Side-chain chemistry of a nanobody interface with a putative pterin-4-alpha-carbinolamine dehydratase

The chosen site on this putative pterin-4-alpha-carbinolamine dehydratase is a largely helical surface where small and aliphatic side chains lie among charged ones. A binder has to cover the nonpolar patches while accommodating both acids and bases beside them. Nothing here has been assayed, and all structures and effects on binding are model predictions.

Target sequence: MSPVLAGADRAAALASLSGWVERDDGSSLFREFVFRDFAEAFAFMTQVALAAERLEHHPDWTNRWNRVEITLSTHESGGLTERDIALAHEIDRAAL

Starting nanobody sequence: EVQLVESGGGLVQAGGSLRLSCVASGITFGDGLQAWYRQPPGNERDWVATIFRGVPAYADSVKGRFTVSRDNAKNTLYLQMNSLEPEDTATYYCWDARNGIWGQGTLVTVSS

This is the structural model for those sequences.
């Protein structure tokens, strides 16, 4: 079980990200992605799915047409962990 | 006790290369998240690169020039820095997220 990021370590981890919004009193990260059409949104989700399996950490997400809303959290730990940070980076890379 | 020790910093001409090392003692890096940060003179500490389970991520300013890697047998994190620019001048810090541990830093100075 990954430890919860706290204090300066949490700040350092979050400084590595841009475009993600803290939610649930800082226990989750949220980002919305908007694409040209459904095909691009679905292709993005497919890339994220492969990364999630590789990292053994999975997003909570919705897709409506060309929009994908993604929430990252580590429920079992009760806060953000290194796994959330790593997946956020992979999601951002897939969106390029 | 638990510590991370960076080495490999120094003075290098623009366009040159350096390889930084960060050796962990008292803990093992394992498959956790490690990162490199840098603090330019008079500025805040900036994120450089992250590696987690063998998958790296990079700040835009270093993409294509820097490579982060980890050798678990040597319990060592590396940062290969190529095509160095004066803007890369900073103290570079190693960080292990799982244990919340920072190294003392190693100074890199890139001259024009």
């Amino acid at each position: 079980m990954s430890p919860v990021l706290a204090g300066a370590d949490r700040a350092a981890a979050l400084a590595s990200l841009s475009g993600w919004v803290e939610r649930d009193d800082g226990s989750s990260l949220f980002r919305e992605f908007v694409f040209r059409d459904f095909a691009e949104a679905f292709a993005f989700m497919t890339q994220v799915a492969l990364a999630a399996e590789r990292l053994e950490h999975h997003p909570d997400w919705t897709n409506r047409w060309n929009r994908v809303e993604i929430t990252l959290s580590t429920h079992e730990s009760g806060g953000l962990t290194e796994r959330d940070i790593a997946l956020a980076h992979e999601i951002d890379r897939a969106a390029l | 006790e638990v510590q991370l020790v960076e080495s490999g910093g120094g003075l290098v001409q623009a366009g040159g290369s350096l390889r930084l090392s960060c050796v962990a003692s008292g803990i093992t890096f394992g498959d956790g998240l490690q990162a490199w940060y840098r603090q330019p003179p008079g500025n805040e500490r900036d994120w450089v690169a992250t590696i987690f389970r063998g998958v790296p991520a990079y700040a835009d300013s270093v993409k294509g020039r820097f490579t982060v890697s980890r050798d678990n047998a040597k319990n060592t994190l590396y940062l290969q820095m190529n095509s160095l620019e004066p803007e890369d001048t900073a103290t570079y810090y190693c960080w292990d997220a799982r244990n919340g541990i920072w190294g003392q830093g190693t100074l890199v100075t890139v001259s024009s």

Numbering is sequential along each chain, without an antibody scheme. Each round makes one mutation in the nanobody and compares the variant with the incumbent, the best design so far. At the outset, binder CDR1 and CDR2 meet the target around L55, E56 and the helix from E82 to E90. CDR3 reaches target P3, D9, A13 and E82, while framework residues cover target A12, S16 and H89.

Round 1 changes V to S at position 55, in CDR2, and modeling suggests that the binder gains affinity. The valine rests against target E90, whereas the serine donates a hydrogen bond to it. A hydroxyl is plausibly a better neighbor for a carboxylate than a pair of methyl groups. This variant becomes the incumbent.

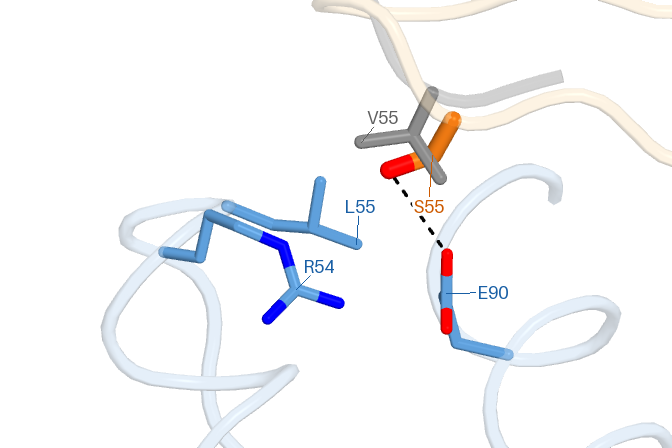
V to S at binder position 55 near target R54, L55 and E90, with the old side chain gray, the new one orange and target residues blue. Throughout, dashed lines are the polar contacts of just the one model drawn; some don't hold up in repeat predictions, and the text doesn't count them.

In round 2, the variant with A to Y at position 97, in CDR3, is predicted to bind far less strongly. The alanine only grazes target L5 and E82, and with tyrosine the model finds no reliable binding arrangement. There may be too little room for a ring, so alanine stays.

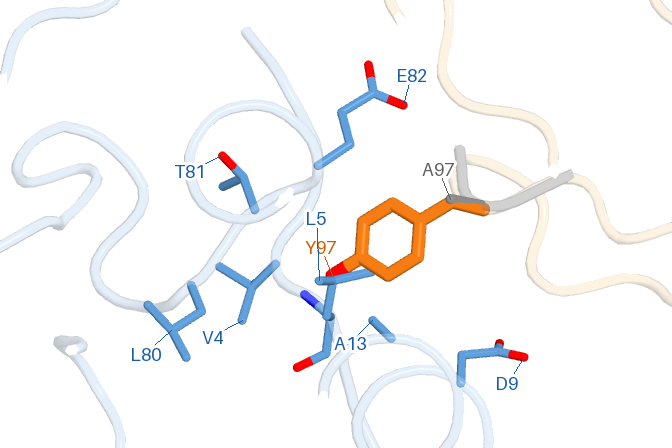
A to Y at position 97, overlaid on the earlier pose, with target L5, D9, A13 and E82.

Round 3 sets R to W at position 53, in CDR2, against the incumbent: predicted binding is much weaker. The arginine forms a salt bridge with target E56 and a hydrogen bond to the backbone of target L55, although it lies near the like charge of target R83. The tryptophan variant cannot be placed with confidence. Lost charge pairing and added bulk are both possible causes, and arginine is kept.

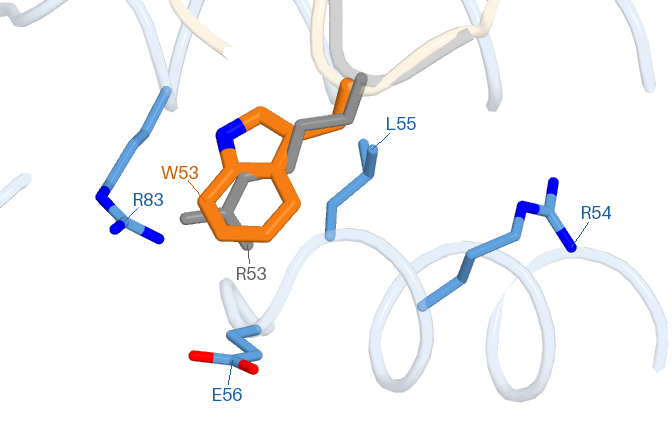
R to W at position 53, overlaid on the earlier pose, with target L55, E56 and R83.

In round 4, upon G to E at position 100, in CDR3, the modeled binder loses much of its affinity. The glycine sits at the edge of target D9. No dependable complex emerges for glutamate, which would presumably bring one acid close to another. Glycine remains.

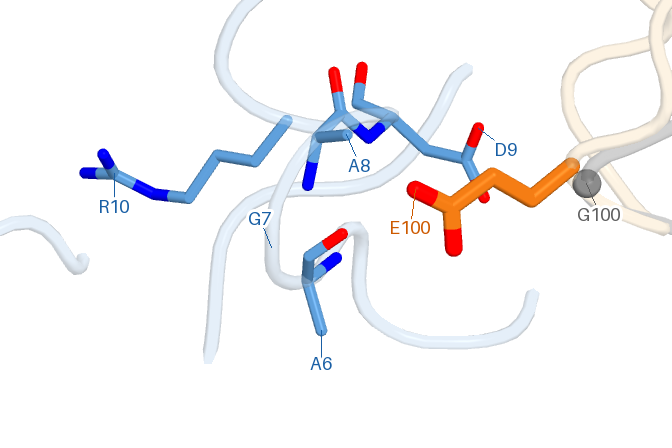
G to E at position 100, overlaid on the earlier pose, with target A8, D9 and R10.

The round 5 variant, R to S at position 98 in CDR3, is expected to bind much less strongly and is set aside. The arginine lies against target P3 and E82 and forms a salt bridge with the latter. Serine is too short to do the same, but the variant's placement is uncertain, so the loss cannot be assigned to those contacts.

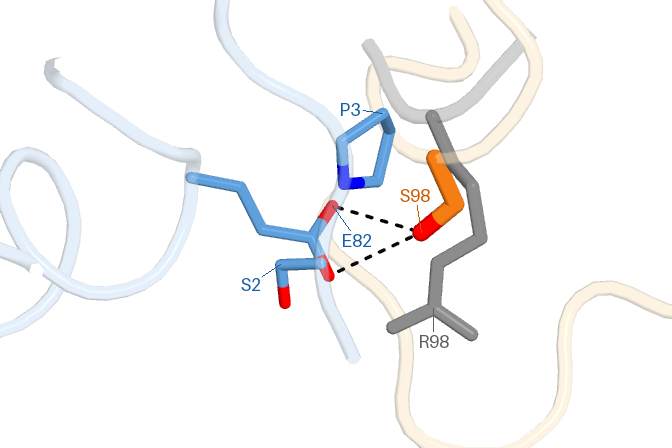
R to S at position 98, with target S2, P3 and E82.

Round 6 compares L to Q at position 33, in CDR1, with the incumbent: far weaker, by prediction. The leucine packs against target E82 and I85, and its backbone hydrogen-bonds to E82. Glutamine gives no trustworthy pose, perhaps because an amide is a poor substitute for a branched hydrocarbon beside isoleucine. Leucine is retained.

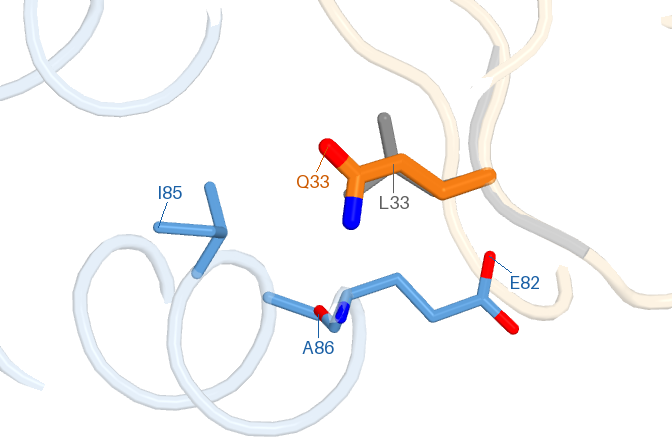
L to Q at position 33, overlaid on the earlier pose, with target E82, I85 and A86.

For round 7, modeling suggests that F to Y at position 52, in CDR2, raises affinity. Both rings lie against target L55, E82 and A86, and elsewhere binder W95 gains contact with target A12. The added hydroxyl may suit the polar surroundings, but it makes no identified hydrogen bond, so the contacts explain little of the gain. Tyrosine is carried forward.

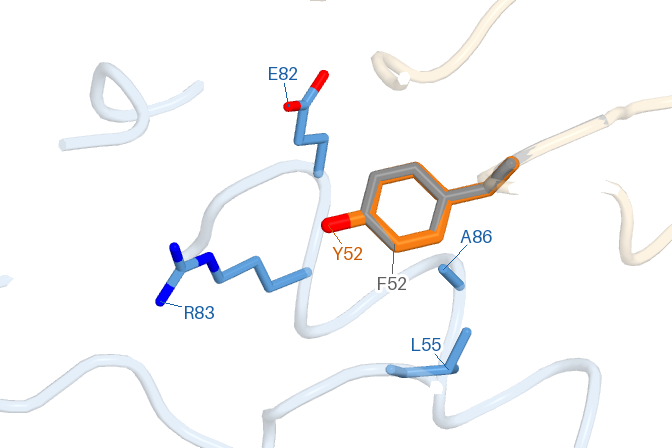
F to Y at position 52, with target L55, E82, R83 and A86.

The round 8 variant, G to A at position 100, is predicted to bind less strongly. Alanine, like glycine, only brushes target D9. Binder W102 gains a hydrogen bond to D9, while binder W95 loses its contact with target A12. Since even a neutral methyl group is unfavorable, the loop may depend on the backbone freedom of glycine, which stays.

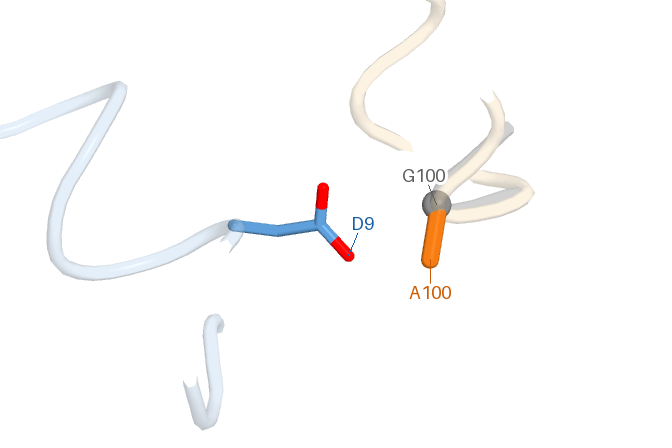
G to A at position 100, with target D9.

Round 9 tests A to W at position 57, in CDR2, against the incumbent: predicted binding is far stronger. Alanine reaches only target H89, whereas tryptophan spreads over A86, H89, E90 and R93 and hydrogen-bonds to E90. The indole appears well suited to covering successive helical turns while offering its NH to an acid. Binder W102 also gains a hydrogen bond to target D9. Binder S55 gives up its bond to E90, and binder W95 its contact with target A12. This variant is the new incumbent.

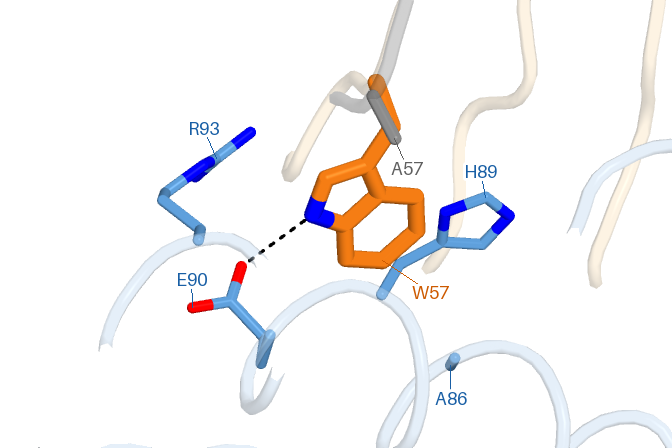
A to W at position 57, with target A86, H89, E90 and R93.

In round 10, modeling suggests that L to V at position 33 sharply lowers affinity. The leucine's contacts with target E82 and I85 give way to an uncertain pose. Valine is nonpolar but shorter and branched nearer the backbone, so shape probably matters here as well as hydrophobicity. Leucine stays.

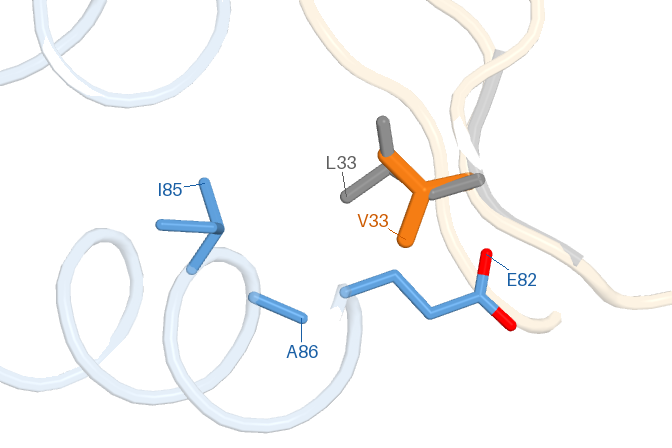
L to V at position 33, with target E82, I85 and A86.

The round 11 variant, R to G at position 98, is expected to bind about as strongly as the incumbent, which is kept. Glycine loses the salt bridge to target E82 and makes only glancing contact with P3 and E82. The bridge therefore seems dispensable in this design. The contacts do not explain why serine fared so much worse, and it was tested before positions 52 and 57 changed.

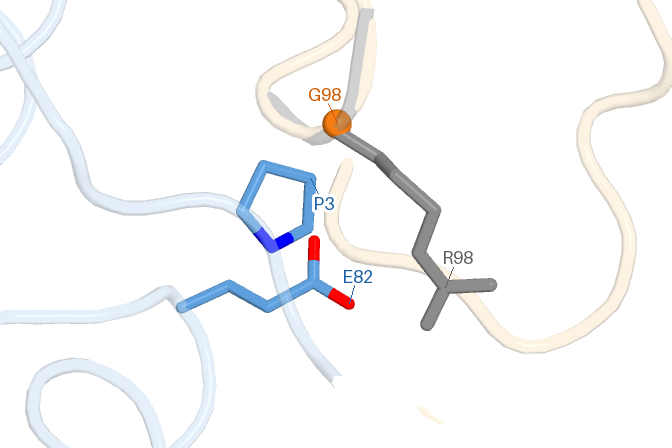
R to G at position 98, with target P3 and E82.

Round 12 sets W to K at position 57 against the incumbent: much weaker in the model. The indole's broad contact from target A86 to R93 is replaced by no credible arrangement. Lysine could in principle pair with target E90, but it lacks a flat face and would bring positive charge near target R93. Tryptophan is kept.

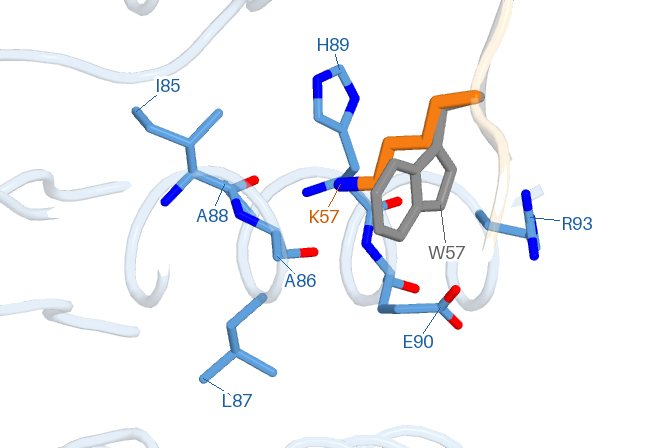
W to K at position 57, overlaid on the earlier pose, with target A86, H89, E90 and R93.

In round 13, upon T to D at position 50, in CDR2, predicted affinity falls steeply. The threonine makes only marginal contact with target S16 and H89, and the aspartate variant has no well-defined pose. Such light contacts explain little, though partly burying a charge could be costly. Threonine remains.

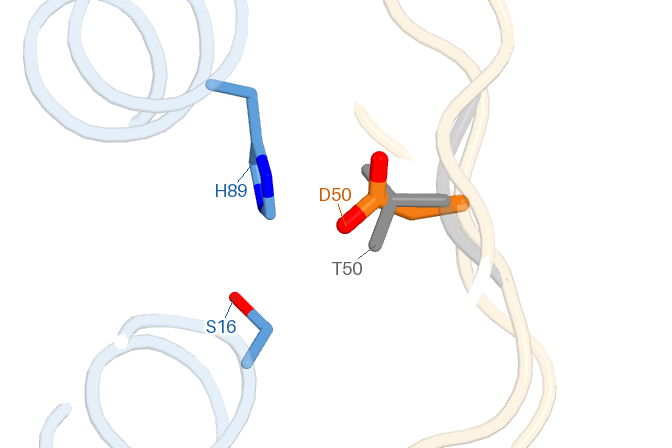
T to D at position 50, overlaid on the earlier pose, with target S16 and H89.

The round 14 variant, L to E at position 33, is predicted to bind far less strongly and is dropped. The model cannot settle on a complex. Glutamate would remove the leucine's nonpolar contact with target I85 and put a negative charge beside target E82, a likely additional penalty.

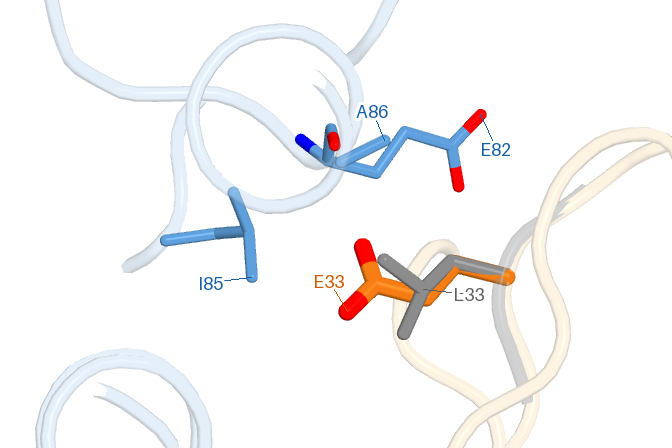
L to E at position 33, overlaid on the earlier pose, with target E82, I85 and A86.

Round 15 compares R to K at position 53 with the incumbent: roughly equivalent, by prediction. Lysine keeps the salt bridge to target E56 but loses the hydrogen bond to the backbone of target L55. Together with the tryptophan result, this suggests that a flexible cation matters more than that bond. With no clear gain, arginine stays.

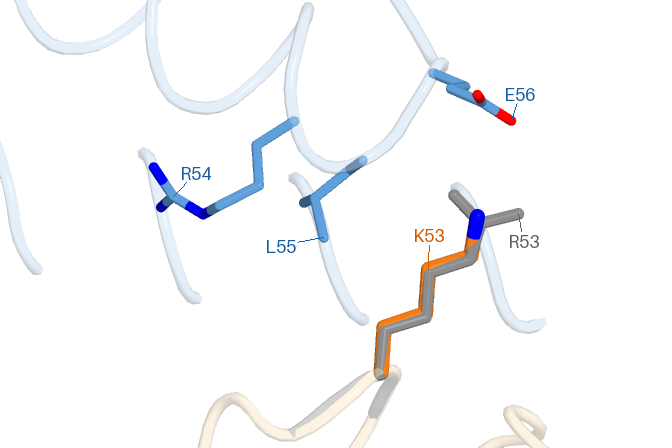
R to K at position 53, with target R54, L55 and E56.

For round 16, modeling suggests that Y to D at position 52 costs much of the affinity. The ring covers target L55, E82 and A86, whereas aspartate yields no convincing placement. It would probably leave the nonpolar surface uncovered and repel E82. Tyrosine is retained.

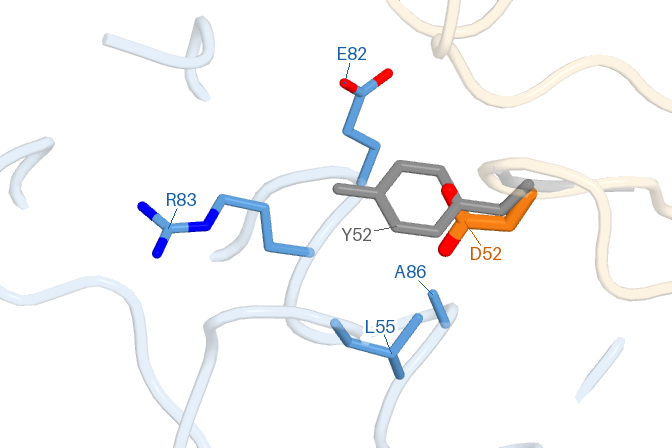
Y to D at position 52, overlaid on the earlier pose, with target L55, E82, R83 and A86.

The round 17 variant, G to D at position 100, is expected to bind much less strongly. Where glycine hardly meets target D9, aspartate presses against it, putting like charges together. Repulsion plausibly adds to the cost of any side chain here, since both acids fare worse than alanine did. Glycine is kept.

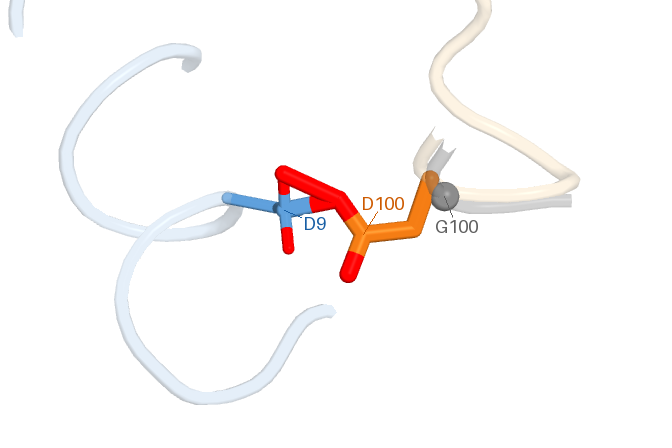
G to D at position 100, with target D9.

Round 18 tests L to N at position 33 against the incumbent: predicted binding is far weaker. Asparagine is branched like leucine but polar, and the contacts with target E82 and I85 give way to an unresolved pose. The site seems to need both the shape and the hydrocarbon character of leucine, which stays.

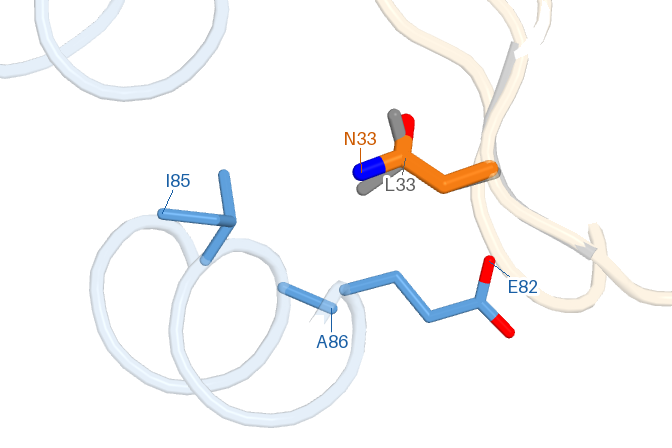
L to N at position 33, overlaid on the earlier pose, with target E82, I85 and A86.

In round 19, upon W to S at position 57, the modeled binder loses affinity. Serine contacts only target H89, giving up A86, E90 and R93. Binder S55 recovers its hydrogen bond to E90, binder L33 reaches A86, and binder R53 packs against target L55. These adjustments apparently fall short of replacing the indole, and the incumbent stands.

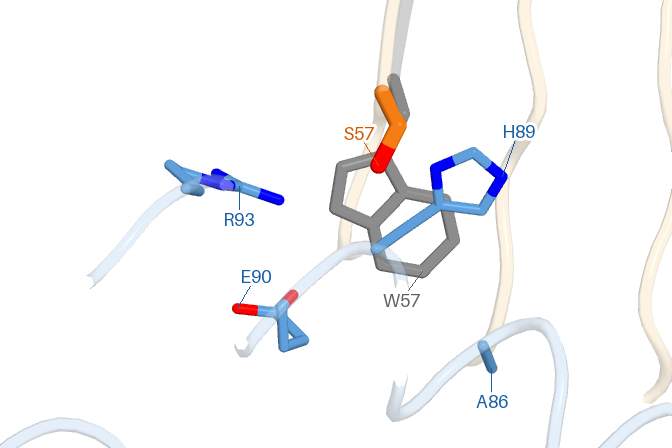
W to S at position 57, with target A86, H89, E90 and R93.

The best design is the round 9 variant, which carries V to S at position 55, F to Y at position 52 and A to W at position 57. It is predicted to bind far more strongly than the starting nanobody, with a confidently modeled interface.

Final nanobody sequence: EVQLVESGGGLVQAGGSLRLSCVASGITFGDGLQAWYRQPPGNERDWVATIYRGSPWYADSVKGRFTVSRDNAKNTLYLQMNSLEPEDTATYYCWDARNGIWGQGTLVTVSS

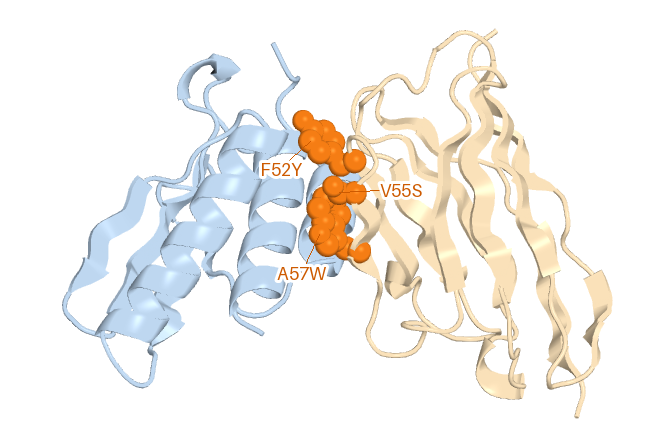
The final complex, with the target pale blue, the binder pale orange and side chains that differ from the start as orange spheres.

The predictions favor a binder that covers the target helix from E82 to R93 with well-fitted nonpolar and aromatic groups. That means leucine at position 33 against target E82 and I85, an aromatic ring at 52 over L55 and A86, preferably tyrosine, and tryptophan at 57 across A86, H89, E90 and R93. Position 53 favors arginine or lysine to pair with target E56. Serine is preferred to valine at 55, although that comparison predates W57, which takes over the bond to target E90. Position 98 accepts arginine or glycine. Binder Y37, W47, W95 and W102 hold the helix from target D9 to S16, and the backbone of binder P56 bonds to target R93, but none of these is tested by mutation.

The predictions disfavor acids at binder positions 33, 52 and 100, near target E82 and D9, and also aspartate at 50. They likewise argue against polar or shorter replacements for L33, tryptophan at 53, lysine or small residues at 57, and serine at 98. Binder A97 and G100 appear best left small, even though they make little contact with the target.